Student: The target is a HAD-like domain containing protein from an uncultured Caudovirales phage.

Target sequence: MKLSFDFDGTLSRIDVQEYAKSLVESGHEVWIITSRYSAEAGMEKGWPWIEQQNLAVFSVAEECGILTERIIFTNGEAKINWIKSQGFAFHLDDDVDELMKISEGQDPCRPVNVDHFEWKKTCNVR

Starting minibinder: MWREEVAKLSPEDQEAFRLFVESENKYLAEVGLKKSSEEDLFAIFKRVKKAGYAISESFKRYLQ

Predicted structure:
């Protein structure tokens, strides 16, 4: 199954990292889709520190077993632009506006709010 | 708990953690992203530290 996680407020949490790691270990395809800026986009904006700041993302990805090529920085763009028609079964996020955009996008991807009490039940992964 | 682990770090590593928290929160606030708890940031800090993370002198000046 193909799934994506937001980083800040989602995969930045220890409990979400443990879940994502278990999905990778079970053979699922796990991605990170974050509205953080890439190092390249940061340099263009005059933010040379972005590469250093993004070590948090890459370190968590490594711990969870998420491949570097499966990390998407949207540079502040809406995540639905990167999810639509890409075969994602679920997208996990804490941002209600992003989750609503995915729900309204008429894509099969199911948005999951990680701040919901029983969010793992909503993410019905075999 | 994690606070006890922080207290056991060398003074140098305790300062590095404080700067890590400050830099993450400053960046997240500037781009409008949700801040992480210190507990979650400590877990990340341990991983980035093991991977060779060090705040550059130019970034330290940015925090000032």
């Amino acid at each position: 199954m193909k799934l994506s996680f937001d980083f800040d407020g989602t995969l930045s949490r220890i409990d979400v990292q443990e879940y994502a790691k278990s999905l990778v270990e079970s053979g699922h395809e796990v991605w990170i889709i974050t509205s953080r800026y890439s190092a390249e986009a940061g340099m263009e904006k005059g933010w040379p520190w972005i590469e250093q700041q993004n070590l948090a993302v890459f370190s968590v990805a490594e711990e969870c077993g998420i491949l570097t090529e499966r990390i998407i920085f949207t540079n502040g763009e809406a995540k639905i632009n990167w999810i639509k028609s890409q075969g994602f079964a679920f997208h996990l996020d804490d941002d209600v506006d992003e989750l609503m955009k995915i729900s309204e996008g008429q894509d099969p991807c199911r948005p999951v709010n990680v701040d919901h009490f029983e969010w793992k039940k909503t993410c019905n992964v075999r | 708990m994690w606070r006890e682990e922080v207290a056991k770090l060398s003074p140098e590593d305790q300062e590095a953690f404080r700067l890590f928290v400050e830099s993450e929160n400053k960046y997240l606030a500037e781009v409008g992203l949700k801040k992480s708890s210190e507990e979650d940031l400590f877990a990340i800090f341990k991983r980035v530290k093991k991977a060779g993370y060090a705040i550059s002198e130019s970034f330290k000046r940015y925090l000032q």

All structures and outcomes here are computed predictions, not laboratory measurements.

The first trial is L33->H, in a binder loop where the leucine rests against target D8. Does the variant gain or lose affinity?

Tutor: It gains a great deal of predicted affinity and becomes the parent sequence. H33 still lies against D8, and adds hydrogen bonds to the D8 backbone and to target D94. A polar ring probably suits this acidic patch better than leucine, which cannot form such bonds with its side chain.

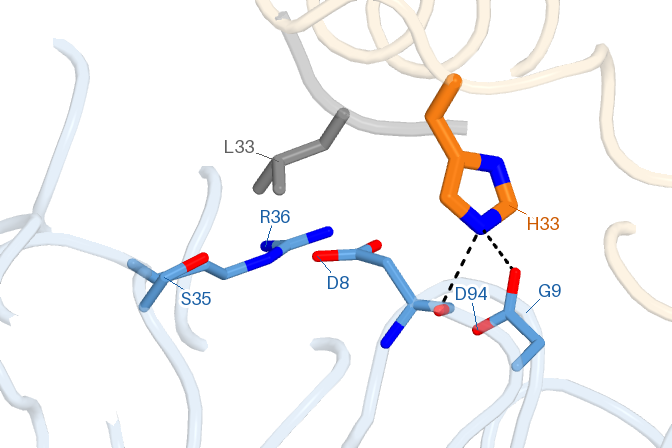
L33->H near target D8, G9 and D94, with the old side chain gray, the new one orange and target residues blue. Only one of the repeated predictions is pictured each time, with dashes for its possible hydrogen bonds; the discussion ignores those that don't recur across predictions.

Student: Binder D40, in helix 3, touches target R13 and hydrogen-bonds to the backbone of target I14. Does D40->E retain more or less affinity than the parent sequence?

Tutor: Far less, the prediction says, so D40 stays. Glutamate still touches R13 but loses the backbone bond. The charge is the same, so the extra carbon probably carries the carboxylate out of position.

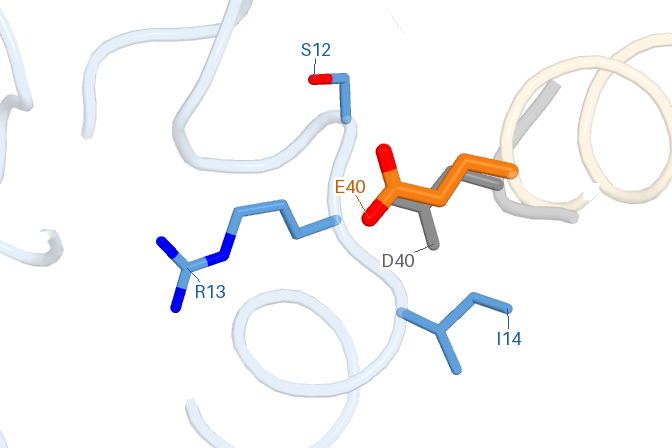
D40->E beside target S12, R13 and I14.

Student: Binder Y62, in helix 4, lies against target W49 and Q53. Does Y62->F help or harm binding?

Tutor: It harms predicted binding and is dropped. Phenylalanine touches the same two residues, so the contacts don't explain the loss, though the missing hydroxyl may matter.

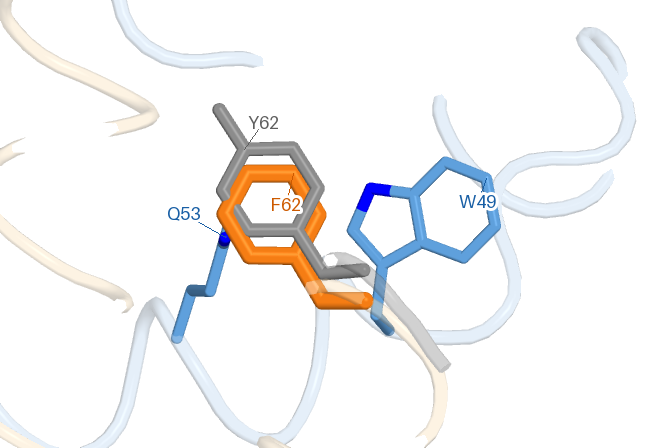
Y62->F beside target W49 and Q53.

Student: Next is K34->R/A51->H. The binder's loop residue K34 forms a salt bridge with target D115, while A51, in helix 3, has no lasting contact. What does the pair do to affinity?

Tutor: It raises predicted affinity, and both edits enter the parent sequence. R34 bridges to both D94 and D115, despite sitting near the target's positive R13, and H51 hydrogen-bonds to target E62. Arginine's broad charged tip can serve two carboxylates, and histidine reaches farther than alanine, but either edit or both could supply the gain.

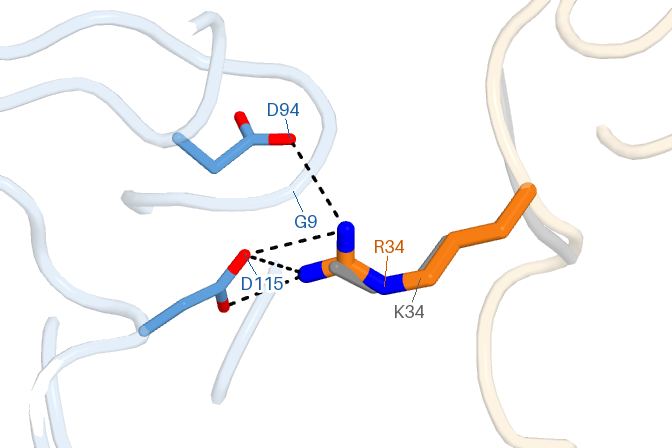
K34->R with target G9, D94 and D115.

Student: Binder Y27, in helix 2, leans on target R36. How does Y27->R affect recognition of the target?

Tutor: Predicted recognition improves, and R27 joins the parent sequence. It forms a salt bridge with target D8 and lies against target Q53. Pairing with D8 seems to outweigh the cost of a positive charge near R36.

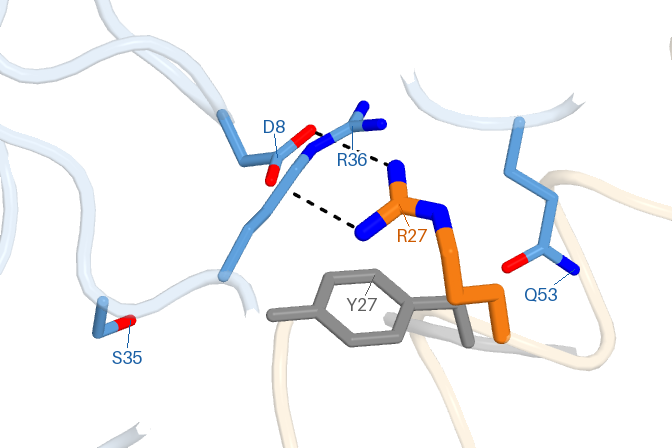
Y27->R among target D8, S35, R36 and Q53.

Student: Now H33->E/S56->P, both in binder loops. H33 hydrogen-bonds to target D94 and the D8 backbone, and S56 to target Q52. Is affinity gained or lost?

Tutor: Predicted affinity is lost, and neither edit is kept. E33 gives up the histidine's bonds and brings negative charge near target D94 and D95. P56 trades its hydrogen bond for packing against target W49 and Q52. Repulsion is a plausible cause, but the proline may contribute too.

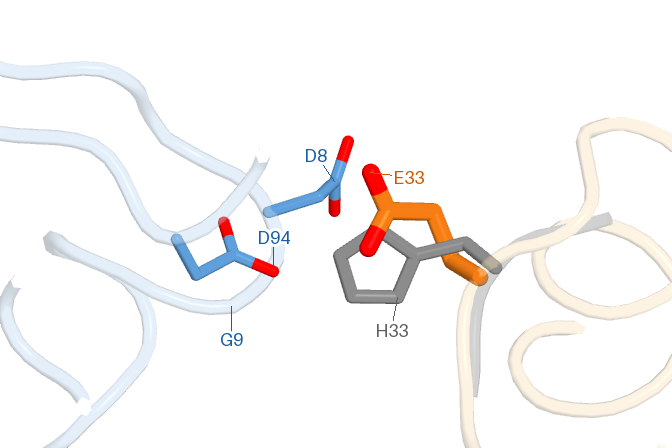
H33->E near target D8, G9 and D94.

Student: In R27->W/S56->L, the binder's arginine starts out paired with target D8 and touching Q53, and its serine bonded to Q52. How much affinity does the variant retain?

Tutor: Much less than the parent sequence in the prediction, so it is set aside. W27 rests on target Y37 with no salt bridge, and L56 finds no stable partner. Binder H51 also loses its bond to target E62. These lost polar links could explain the drop, though I cannot divide it between the edits.

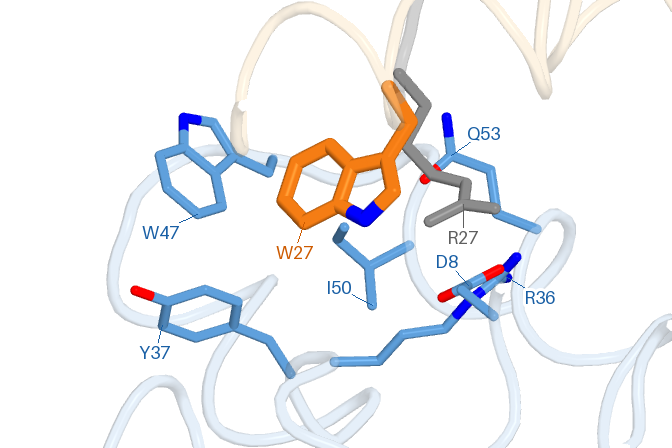
R27->W with target D8, R36, Y37 and Q53 among the surrounding residues.

Student: What about R27->L/S58->A? Binder R27 has its bridge to target D8, and S58, in helix 4, touches target P48. Does the pair help or harm?

Tutor: It harms modelled binding, and the parent sequence stands. L27 lies against target R36 but cannot pair with D8, while A58 still touches P48. The missing bridge is the likelier cause, although this trial doesn't isolate it.

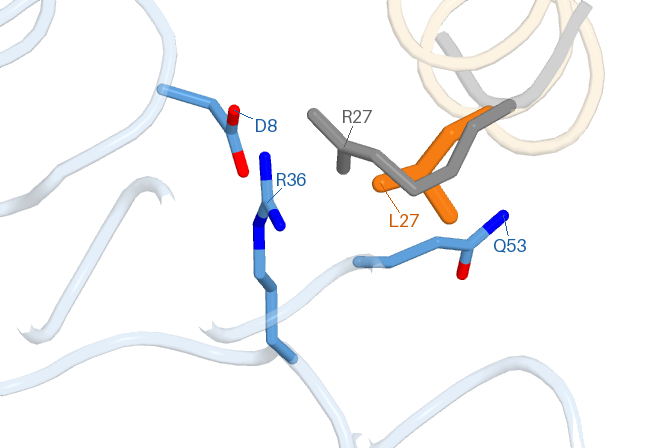
R27->L near target D8, R36 and Q53.

Student: R27->V changes that same D8 partner on its own. What happens to affinity?

Tutor: Predicted affinity falls sharply, so R27 remains. Valine touches target R36 and Q53, but it is short and uncharged. Packing here apparently cannot replace the salt bridge.

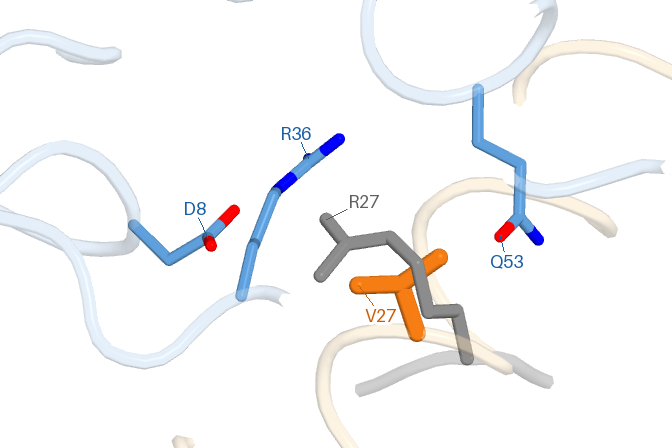
R27->V near target D8, R36 and Q53.

Student: Then comes R27->K/H51->Q. Binder R27 pairs with target D8, while H51 touches target S59 and hydrogen-bonds to E62. What is the effect on recognition?

Tutor: Predicted recognition suffers badly, and both edits are discarded. K27 sits against the positive R36 without bridging to D8. Q51 keeps the E62 bond but leaves S59, and binder H33 loses its hold on D8. Positive charge alone may be insufficient at 27, perhaps because arginine's reach and shape matter, but the second edit clouds that reading.

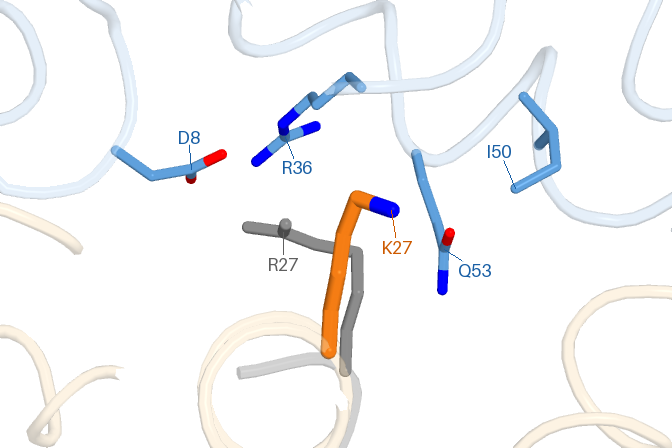
R27->K with target D8, R36, I50 and Q53.

Student: Binder A54, in a loop, makes a backbone hydrogen bond with target Q52. Does A54->Q gain or lose affinity?

Tutor: Neither; predicted affinity is about the same, and A54 stays. Glutamine keeps the backbone bond and adds no contact, which suggests that its side chain has little role in the interface.

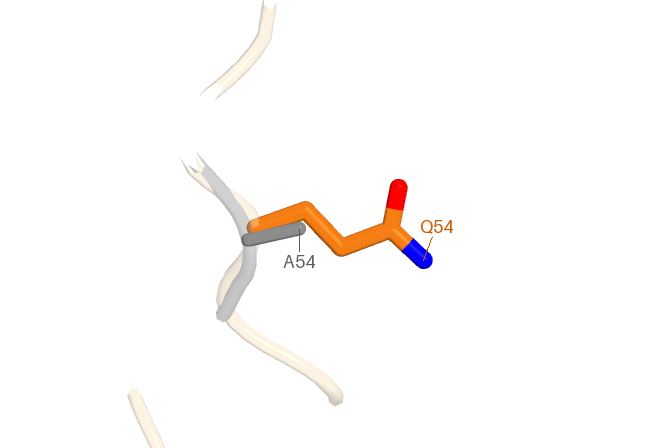
A54->Q, with no target residue close enough to be drawn.

Student: Binder A43, in helix 3, sits against target I14. Does A43->P hold more or less affinity than the parent sequence?

Tutor: It is predicted to hold less and is not kept. Proline still touches I14, but binder E39, a turn earlier, no longer does. Proline lacks the backbone NH that a helix uses for hydrogen bonding, so it may distort this stretch.

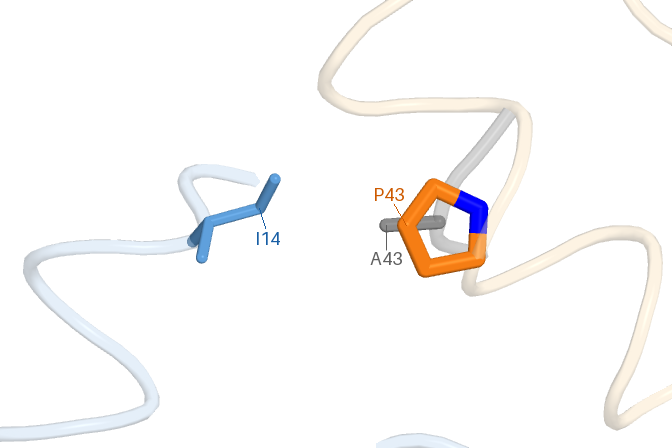
A43->P against target I14.

Student: D40->E comes up again, now in the current parent sequence, where D40 still touches target R13 and bonds to the I14 backbone. Does it help or harm here?

Tutor: It harms predicted binding, though less severely than before, and D40 stays. E40 keeps R13 but again misses the backbone bond, and binder E39 slips off I14. Seeing this bond fail in two backgrounds supports the idea that aspartate's length matters.

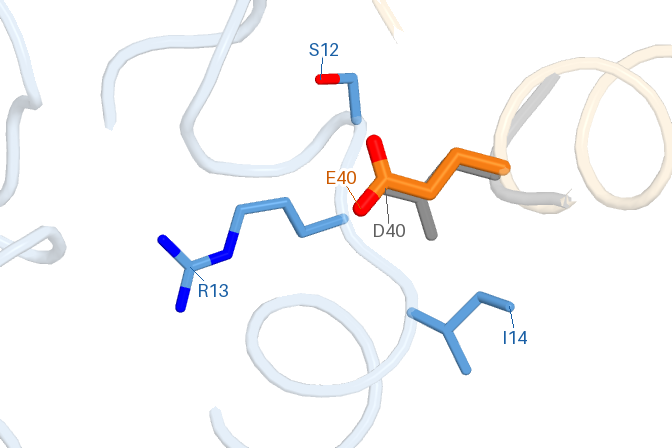
D40->E in the later parent sequence, beside target S12, R13 and I14.

Student: Take R27->I/E39->D. Binder R27 bridges to target D8, and E39, in helix 3, lies against target I14. What do these edits do to affinity?

Tutor: They lower predicted affinity greatly, and neither is carried forward. I27 touches target Q53 without the bridge, and the shorter D39 only grazes I14. The drop resembles that with valine at 27, so it says little about position 39 alone.

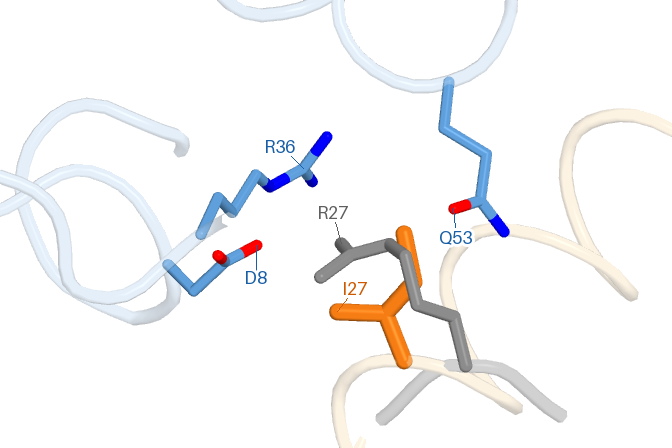
R27->I near target D8, R36 and Q53.

Student: Binder L28, in helix 2, rests against target D8. How does L28->M bear on recognition?

Tutor: Predicted recognition looks essentially the same, and the parent sequence keeps leucine. Methionine also rests on D8, although binder R27 loses its packing with target Q53, and binder H33 its packing with D8. Either of these similarly sized nonpolar side chains seems adequate.

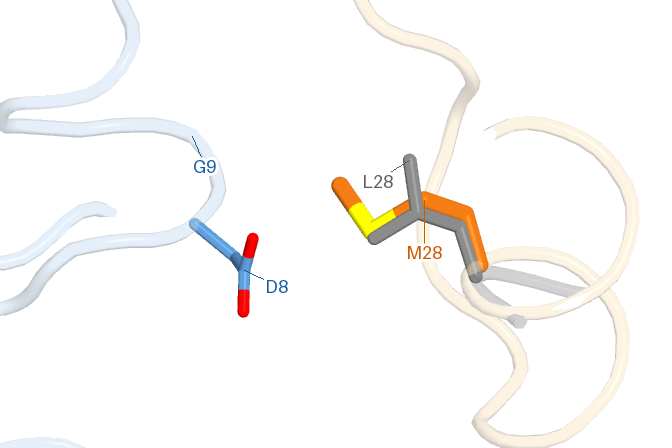
L28->M beside target D8 and G9.

Student: With R27->A, alanine replaces the binder arginine that meets target D8 and Q53. Does the variant gain or lose?

Tutor: It loses a great deal of predicted affinity and is dropped. Alanine hardly reaches Q53 and offers D8 nothing. New hydrogen bonds from binder R47 to target Q17 and binder Y62 to target Q53 don't make up the loss. So small a residue is unlikely to clash, which points again to the absent salt bridge.

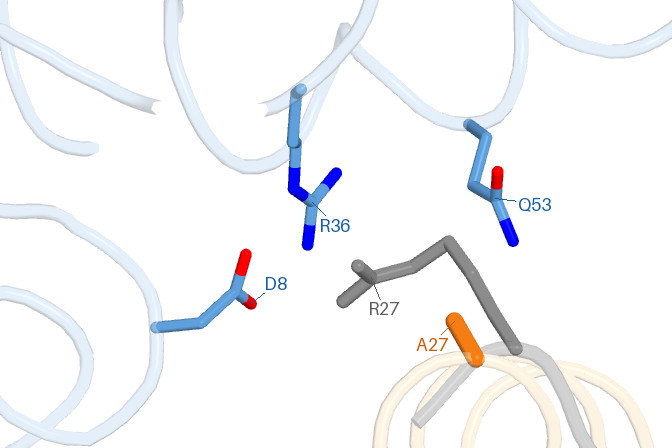
R27->A near target D8, R36 and Q53.

Student: In the parent sequence, binder Y62 lies against target W49. Does Y62->M retain more or less affinity?

Tutor: Less, by prediction, so tyrosine stays. Methionine still touches W49. Binder R27 loses its contact with target Q53, but hydrogen bonds to Q52 and Q53 appear elsewhere, so the contacts give no clear explanation. Since phenylalanine also falls short, tyrosine may offer something beyond nonpolar bulk or an aromatic ring.

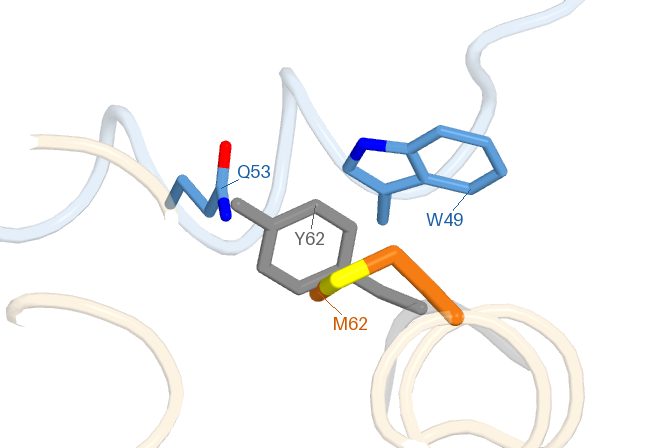
Y62->M beside target W49 and Q53.

Student: Binder S58 touches target P48. Does S58->L help or harm binding?

Tutor: Neither, really, in the prediction, and S58 stays. Leucine makes no consistent target contact, and binder F59 loses touch with target Q52. Those contacts appear to contribute little.

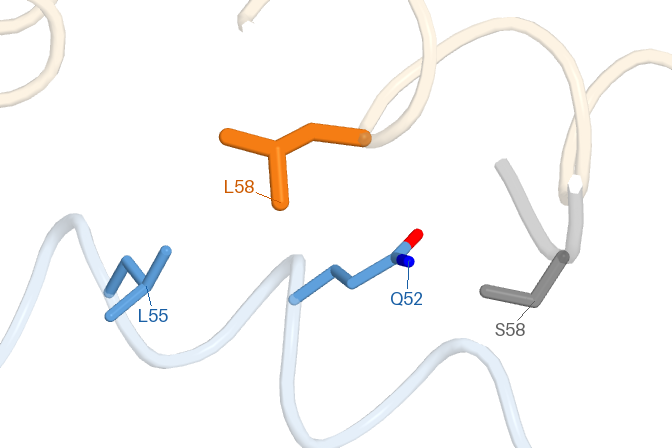
S58->L near target Q52 and L55, with the old binder laid onto the new pose.

Student: And A54->L, where the binder's alanine has that backbone bond to target Q52? What does it do to affinity?

Tutor: It leaves predicted affinity about unchanged and is not adopted. L54 has no lasting target contact, not even the backbone bond, while binder Y53 gains contact with target L55. Taken with the glutamine result, this suggests a tolerant position.

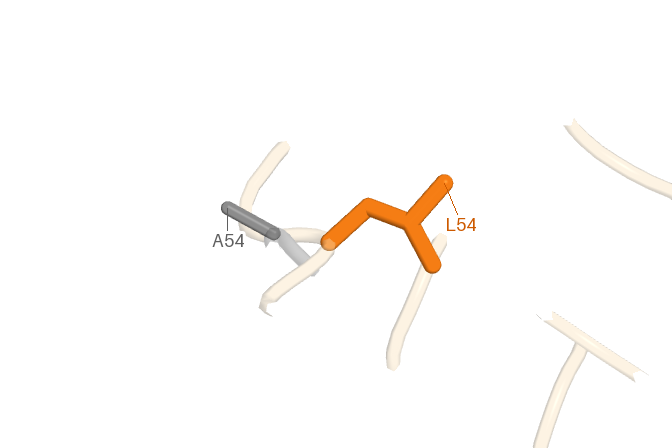
A54->L, with no target residue near enough to be drawn.

Student: Which design comes out best overall?

Tutor: The parent sequence carrying Y27->R/L33->H/K34->R/A51->H. It is predicted to bind far better than the starting design, and its modelled interface is confident.

Final sequence: MWREEVAKLSPEDQEAFRLFVESENKRLAEVGHRKSSEEDLFAIFKRVKKHGYAISESFKRYLQ

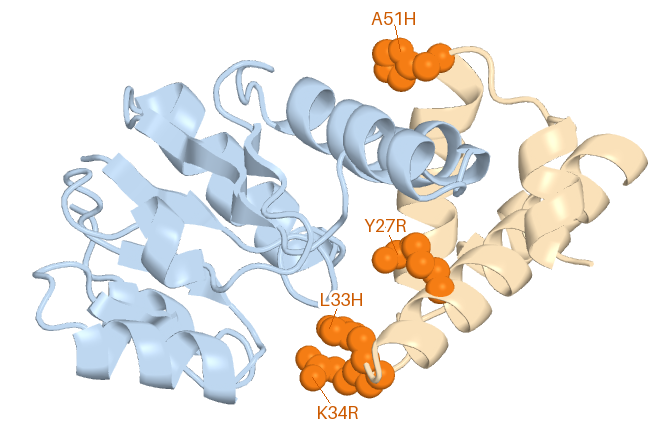
The whole final complex, with the target pale blue, the binder pale orange and side chains that differ from the start as orange spheres.

Student: So what does this target want from a binder?

Tutor: The predictions favor polar and positive side chains fitted to the target's acidic D8, D94 and D115. Binder position 27 does best with arginine, the only residue tried there that bridges to D8. Position 33 favors histidine over leucine, with hydrogen bonds to D94 and the D8 backbone. Arginine at 34 reaches D94 and D115, and histidine at 51 reaches target E62, though their benefit is seen only as a pair.

The predictions also favor a short aspartate at binder position 40 for the target's I14 backbone, alanine over proline at 43 against I14, and tyrosine at 62 against target W49. Binder I44 and V48 supply nonpolar packing around target L55, A56 and V60, while binder E24 and R47 pair with target R36 and E63, but no trial tests those four. Positions 28, 54 and 58 tolerate the single edits tried, without gain.

The things to avoid, by these predictions, are replacing R27, lengthening D40, putting proline at 43, exchanging Y62 for phenylalanine or methionine and, less certainly, placing a negative charge at 33 beside the target's aspartates.